Designing a minibinder against an ESAT-6-like protein

Our target is an ESAT-6-like protein from Paenibacillus. The site runs along its helices, where hydrophobic side chains lie among charged and polar ones.

The target sequence is: MDMSTVSEIKNKASRVSEVKSDINSEASSCYGQVNDSSSWWQGDAAKAFRTGYKELHTDIKSLISKMTSLSSNLSSLSSKVQRADDEKRLAAEAAARAEAQKKASKIMQY

We start from a helical minibinder of 93 residues: SRRTAREEIDEFVERVERTAARYADDDDPELPEEVRRHFGIMLLVFVLTNPRIAREDPEAAREVAERGLAVIEPYLTPEQAAAFREAIEELSS

Computed backbone of the complex, before any changes:
Amino acid sequence: MDMSTVSEIKNKASRVSEVKSDINSEASSCYGQVNDSSSWWQGDAAKAFRTGYKELHTDIKSLISKMTSLSSNLSSLSSKVQRADDEKRLAAEAAARAEAQKKASKIMQY
Amino acid sequence: SRRTAREEIDEFVERVERTAARYADDDDPELPEEVRRHFGIMLLVFVLTNPRIAREDPEAAREVAERGLAVIEPYLTPEQAAAFREAIEELSS
């Protein structure tokens, strides 16, 4: 049924938002841990690690942005599907009323 | 009492896998792969920024860090991969 499809889209948007929230929280924690490592871990290997991680952190922020857009697009899609279903229902109701009026007019001729 | 290094590793891995599984049945296969890549990074960082873990259980720490690196290595430059591998060696020795 059309409401099941709208519900499925909304559920996907919610799952994406939850995963994004988890990733954002874990990424923030990782970033802090990597920064804090400078207090106890020195040397060329440590510096190369921190530099490499910060480059990857940019990729994580891009992923979070993609997930935000996906959740928003899914929410917009569910609204469009809901509106299309409403339009079909209203058109069917109008056609039913027109058919009933046509039948009523035919009866009155007689 | 304080949790062992192995218990901390297992709990972290379970949390990462649970989060990834929330997305496993999505119709968009590209996003689950990007999420998996991010969690590979988290496995690596967890070990490398937690030197107590490497001291208490160096074999388990190396295993988890190498697992994380293997997940993300296709997306790394050779320089980044070398930096992460060198970091694993330093903390495991």

All structures and binding outcomes here come from computational prediction, not measurement. Each design modifies the best one so far, which we call the working design.

We begin with binder tyrosine 23 to leucine. The tyrosine, in helix 1, rests on target Val16 and Val19. The replacement is predicted to boost binding greatly, and we keep it. Leucine retains both contacts and adds target Arg15. Other binder residues also gain contacts, so the smaller side chain may let the helix settle closer.

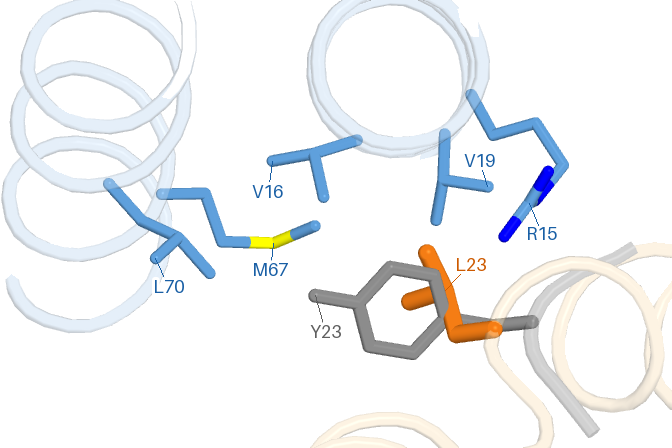
Tyrosine 23 (gray) to leucine (orange), with target residues including Arg15, Val16 and Val19 in blue. Here and below, any dashes link polar atoms that lie close in one sampled model; the text follows the consensus of the predictions, so the two can differ.

Next is alanine 54 to arginine, in binder helix 3, where alanine has no lasting contact with the target. The predicted effect is positive, and arginine joins the working design. It lies against target Trp40 and Trp41, probably because it is long enough to reach their rings.

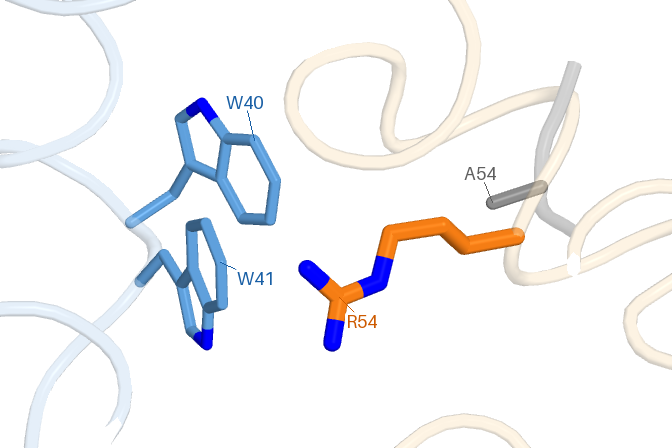
Alanine 54 to arginine, beside target Trp40 and Trp41.

In binder helix 2, we change glutamate 34 to aspartate. The glutamate touches target Leu63 and forms a salt bridge with Lys66. The ranking hardly moves, so glutamate stays. Aspartate preserves both interactions, which suggests that either acid can reach.

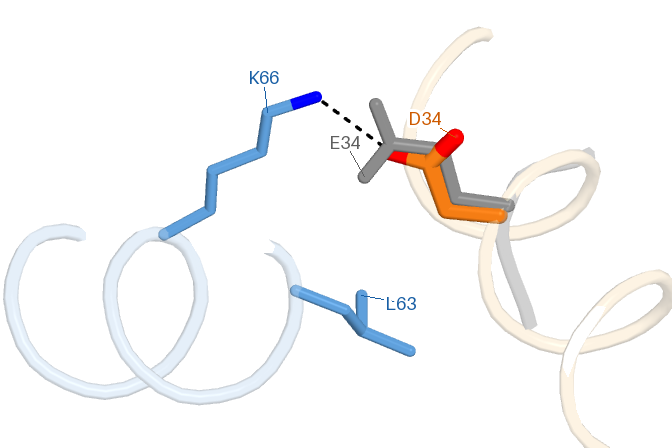
Glutamate 34 to aspartate, with target Leu63 and Lys66.

Now take threonine 49 to serine with glutamine 80 to glutamate. The threonine contacts target Gln33, Val34 and Ser37, while the glutamine, in helix 5, hydrogen bonds to target Glu55. This design ranks worse and is dropped. Serine holds only Gln33, and glutamate puts negative charge beside Glu55. Lost packing, repulsion or both could be responsible.

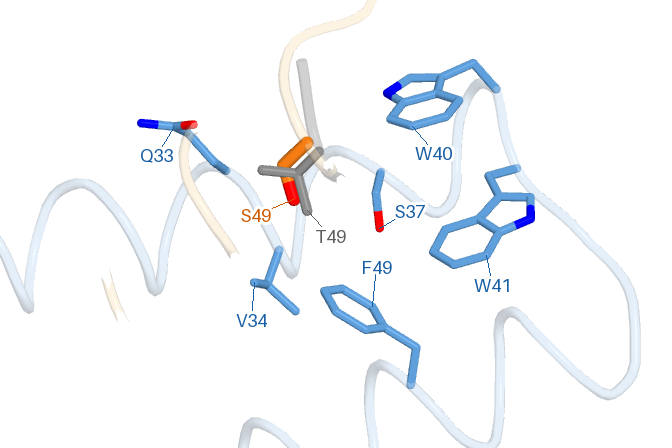
Threonine 49 to serine, near target Gln33, Val34 and Ser37.

What about isoleucine 41 to phenylalanine? The isoleucine, in helix 2, sits against target Tyr53, Leu56 and Ile60. The predicted effect is neutral, and we retain isoleucine. The ring meets those same residues, apparently gaining little from its size.

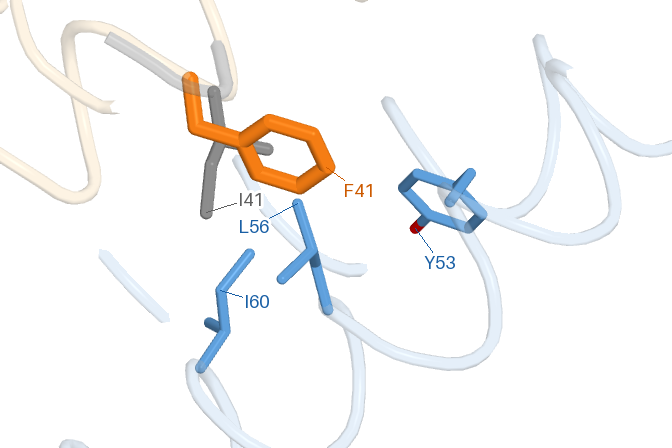
Isoleucine 41 to phenylalanine, among target Tyr53, Leu56 and Ile60.

The next design combines glutamate 34 to valine, valine 45 to leucine and glutamate 90 to arginine. On the target, the first position contacts Leu63 and Lys66, the second Cys30, Val34 and Tyr53, and the third Trp41 and Ala45. The combination is computed to be very unfavorable and is discarded. No reliable bound arrangement emerges, so contacts cannot tell us which replacement matters.

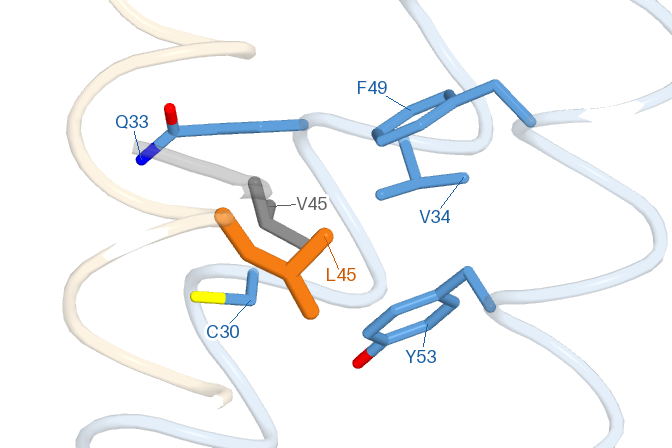
Valine 45 to leucine, with target Cys30, Val34 and Tyr53.

Consider glutamate 34 to arginine with glutamine 80 to arginine. The glutamate pairs with target Lys66, the glutamine with target Glu55. This design ranks better, and both replacements go forward. Binder Arg34 hydrogen bonds to target Ser62 and the backbone of Asp59 while still touching Leu63. Binder Arg80 rests on target Gly52 and forms a salt bridge with Glu55. Positive charge plausibly suits this acidic stretch, though we cannot credit either arginine alone.

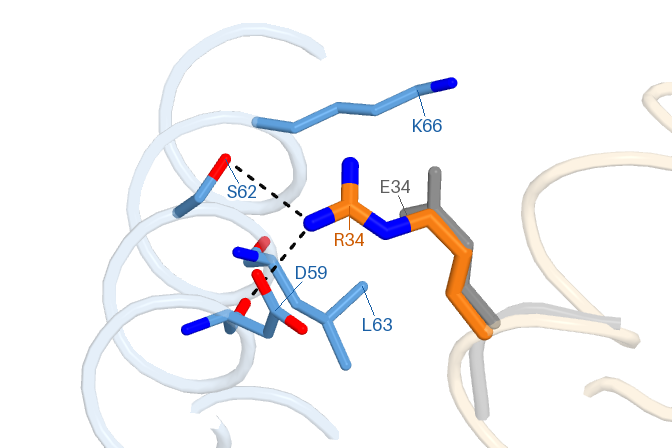
Glutamate 34 to arginine, near target Asp59, Ser62, Leu63 and Lys66.

We turn to methionine 42 to glutamine, in helix 2, where methionine lies against target Glu26 and Cys30. Predicted binding is essentially unchanged, so methionine remains. Glutamine loses Cys30 but hydrogen bonds to Glu26, perhaps an even trade.

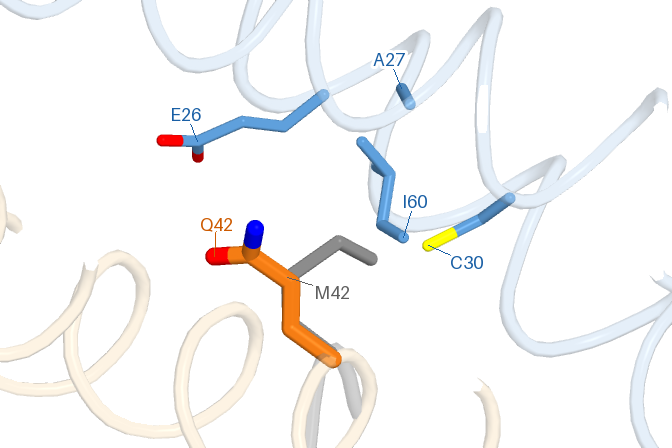
Methionine 42 to glutamine, beside target Glu26 and Cys30.

In the same helix come histidine 38 to phenylalanine, leucine 44 to phenylalanine and valine 45 to serine. On the target, the histidine touches Ile23 and hydrogen bonds to Glu26, the leucine meets Phe49, and the valine meets Cys30, Val34 and Tyr53. The set is computed to be favorable and enters the working design. Binder Phe38 covers target Ile23, Glu26 and Ile60, binder Phe44 spans target Phe49 and Leu56, and the serine keeps only Tyr53. The rings' broader packing may outweigh what serine gives up, but their separate effects are unknown.

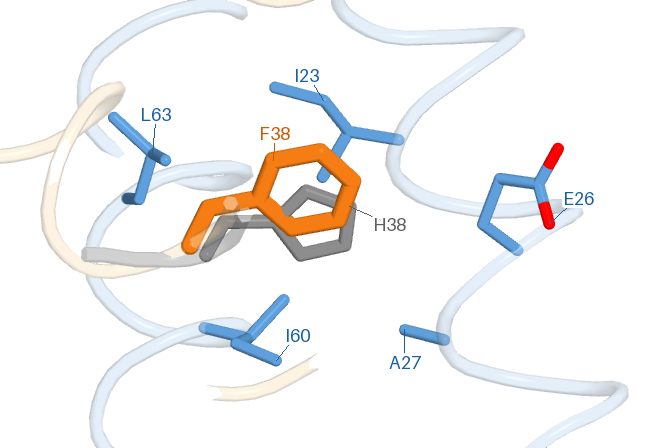
Histidine 38 to phenylalanine, among target Ile23, Glu26 and Ile60.

Next we try arginine 54 to lysine, at the binder position facing target Trp40 and Trp41. The design ranks about level, leaving arginine in place. Lysine touches just Trp40, so reaching that ring may be enough.

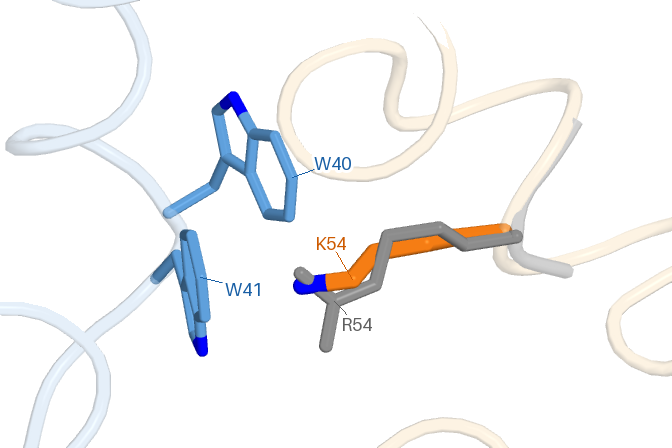
Arginine 54 to lysine, with target Trp40 and Trp41.

Another design joins phenylalanine 12 to histidine, glutamate 30 to aspartate and phenylalanine 38 to leucine. On the target, the first position grazes Glu26, the second forms a salt bridge with Lys66, and the third covers Ile23, Glu26 and Ile60. Together they are predicted to diminish binding sharply, and none is kept. Histidine gains a hydrogen bond to Glu26, but aspartate loses Lys66, and leucine touches only target Ile60 and Leu63. Binder Arg34 also loses its bonds to target Asp59. The shorter reach of aspartate and leucine may contribute.

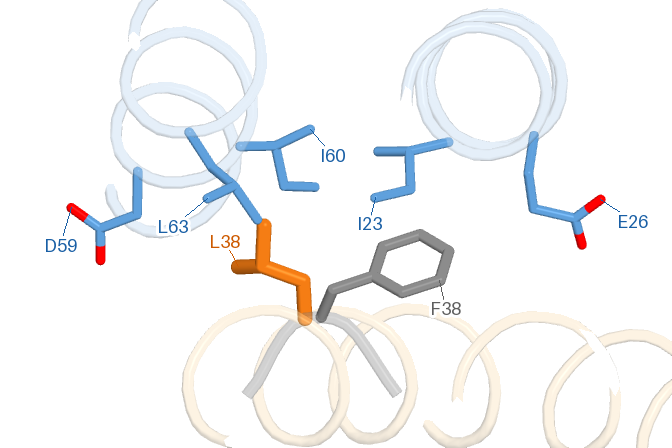
Phenylalanine 38 to leucine, near target Ile23, Glu26, Ile60 and Leu63.

Now we pair methionine 42 to phenylalanine with phenylalanine 84 to leucine. The methionine contacts target Glu26, Ala27 and Cys30, and binder Phe84, in helix 5, covers target Phe49, Gly52 and Leu56. The predicted effect is strongly negative, so we keep neither. The new ring misses Cys30, and leucine reaches only Phe49. Awkward bulk at one position and thinner packing at the other could both count.

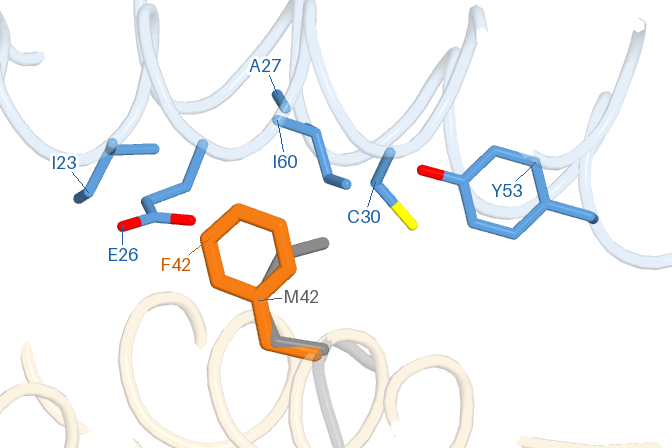
Methionine 42 to phenylalanine, with target Glu26, Ala27 and Cys30.

How about methionine 42 to tyrosine alone, starting from those same methionine contacts? It ranks worse, and methionine stays. Tyrosine hydrogen bonds to target Glu26 and touches Cys30, but loses Ala27, while binder Phe44 loses target Leu56. Since flexible glutamine is tolerated here, the likely problem is a rigid ring shifting the interface.

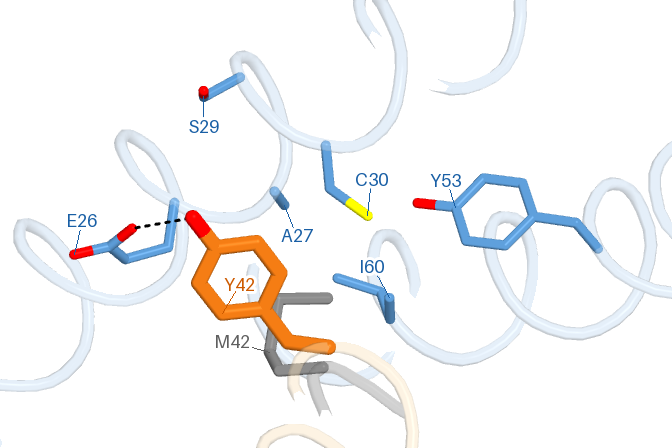
Methionine 42 to tyrosine, beside target Glu26, Ala27 and Cys30.

We then combine arginine 54 to glutamate with isoleucine 72 to arginine. Binder Arg54 lies on target Trp40 and Trp41, and the isoleucine, in helix 4, touches target Leu56. The pair ranks far worse and is set aside. The binder cannot be placed with confidence, so we can only guess that a shorter acid by the tryptophans, or a charge against leucine, fits poorly.

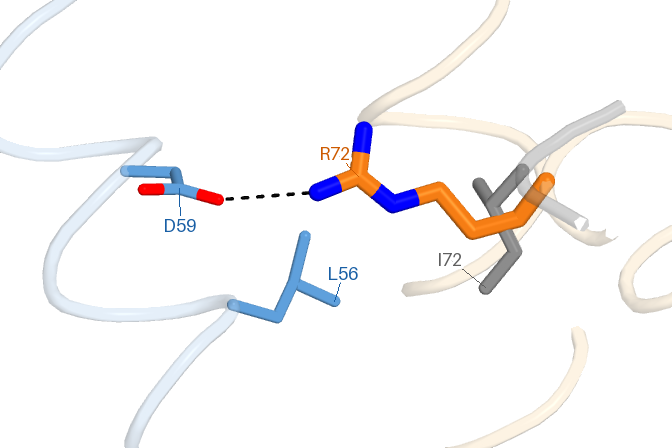
Isoleucine 72 to arginine, near target Leu56 and Asp59.

Take leucine 31 to lysine with arginine 34 to glutamate. The leucine rests on target Lys66 and Met67, and the arginine engages target Asp59, Ser62 and Leu63. This is computed to be highly unfavorable, and the working design stands. Lysine finds no stable partner. Glutamate keeps Leu63 and pairs with Lys66 but gives up Asp59 and Ser62, and binder Arg37 loses its salt bridge to target Asp59. Lost hydrophobic packing and rearranged charge pairs are both plausible causes.

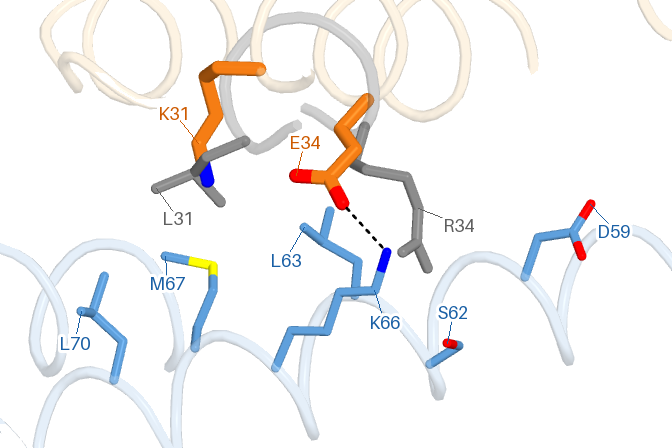
Leucine 31 to lysine and arginine 34 to glutamate, with target Asp59, Ser62, Leu63, Lys66 and Met67.

Next come leucine 48 to tryptophan and phenylalanine 84 to serine. The leucine contacts target Trp41 and Phe49, the phenylalanine target Phe49, Gly52 and Leu56. These replacements are predicted to diminish binding greatly and are dropped. There is no dependable complex to inspect, though tryptophan might crowd this patch and serine might leave a gap.

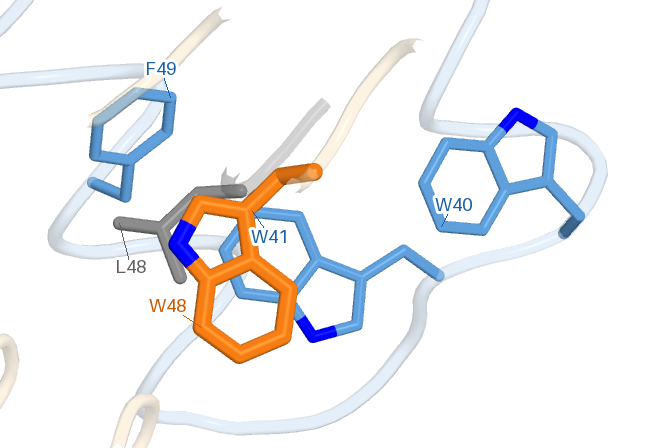
Leucine 48 to tryptophan, among target Trp40, Trp41 and Phe49.

We also try phenylalanine 84 to tyrosine, changing the ring over target Phe49, Gly52 and Leu56. The computed effect is negligible, and phenylalanine remains. Tyrosine preserves those contacts and adds a hydrogen bond to the Gly52 backbone, suggesting that the ring matters more than the hydroxyl.

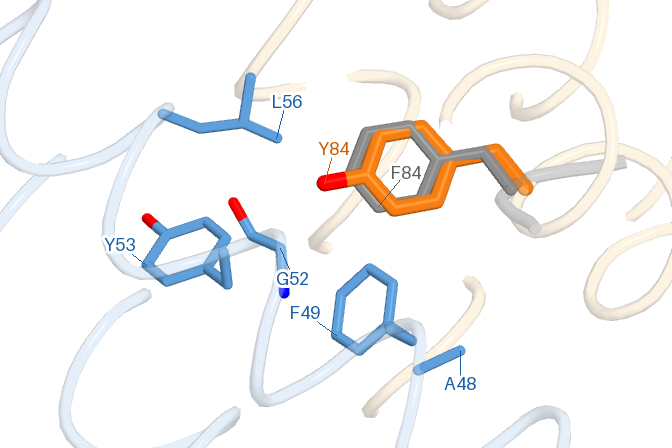
Phenylalanine 84 to tyrosine, with target Phe49, Gly52 and Leu56.

The best design overall carries the new residues Leu23, Arg34, Phe38, Phe44, Ser45, Arg54 and Arg80. It ranks far better than the start, and its interface is predicted with confidence.

Its sequence is: SRRTAREEIDEFVERVERTAARLADDDDPELPERVRRFFGIMLFSFVLTNPRIRREDPEAAREVAERGLAVIEPYLTPERAAAFREAIEELSS

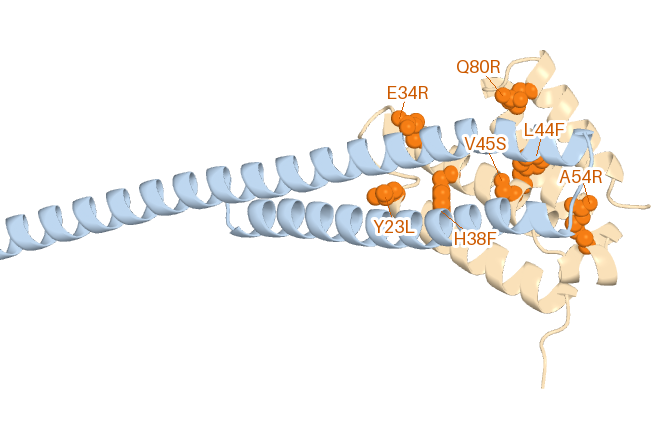
The final complex, with the target pale blue, the binder pale orange and the changed side chains as orange spheres.

So what does this target want? The predictions favor a largely hydrophobic face on binder helix 2, with Leu31, Phe38, Ile41, Phe44, Leu48 and Thr49, and a flexible side chain at 42. Around it they favor leucine over tyrosine at 23, an aromatic ring at 84, and a long, basic side chain at 54 reaching target Trp40. They also favor complementary charges, with binder arginines 34 and 80 facing target Asp59 and Glu55, and binder Glu30 facing target Lys66. Only the gains at 23 and 54 are isolated by single replacements.

The predictions argue against a ring at binder position 42. With less certainty, because those replacements come in groups, they also discourage acids at 54 or 80, charges at 31 or 72, and smaller side chains in place of the rings at 38 and 84.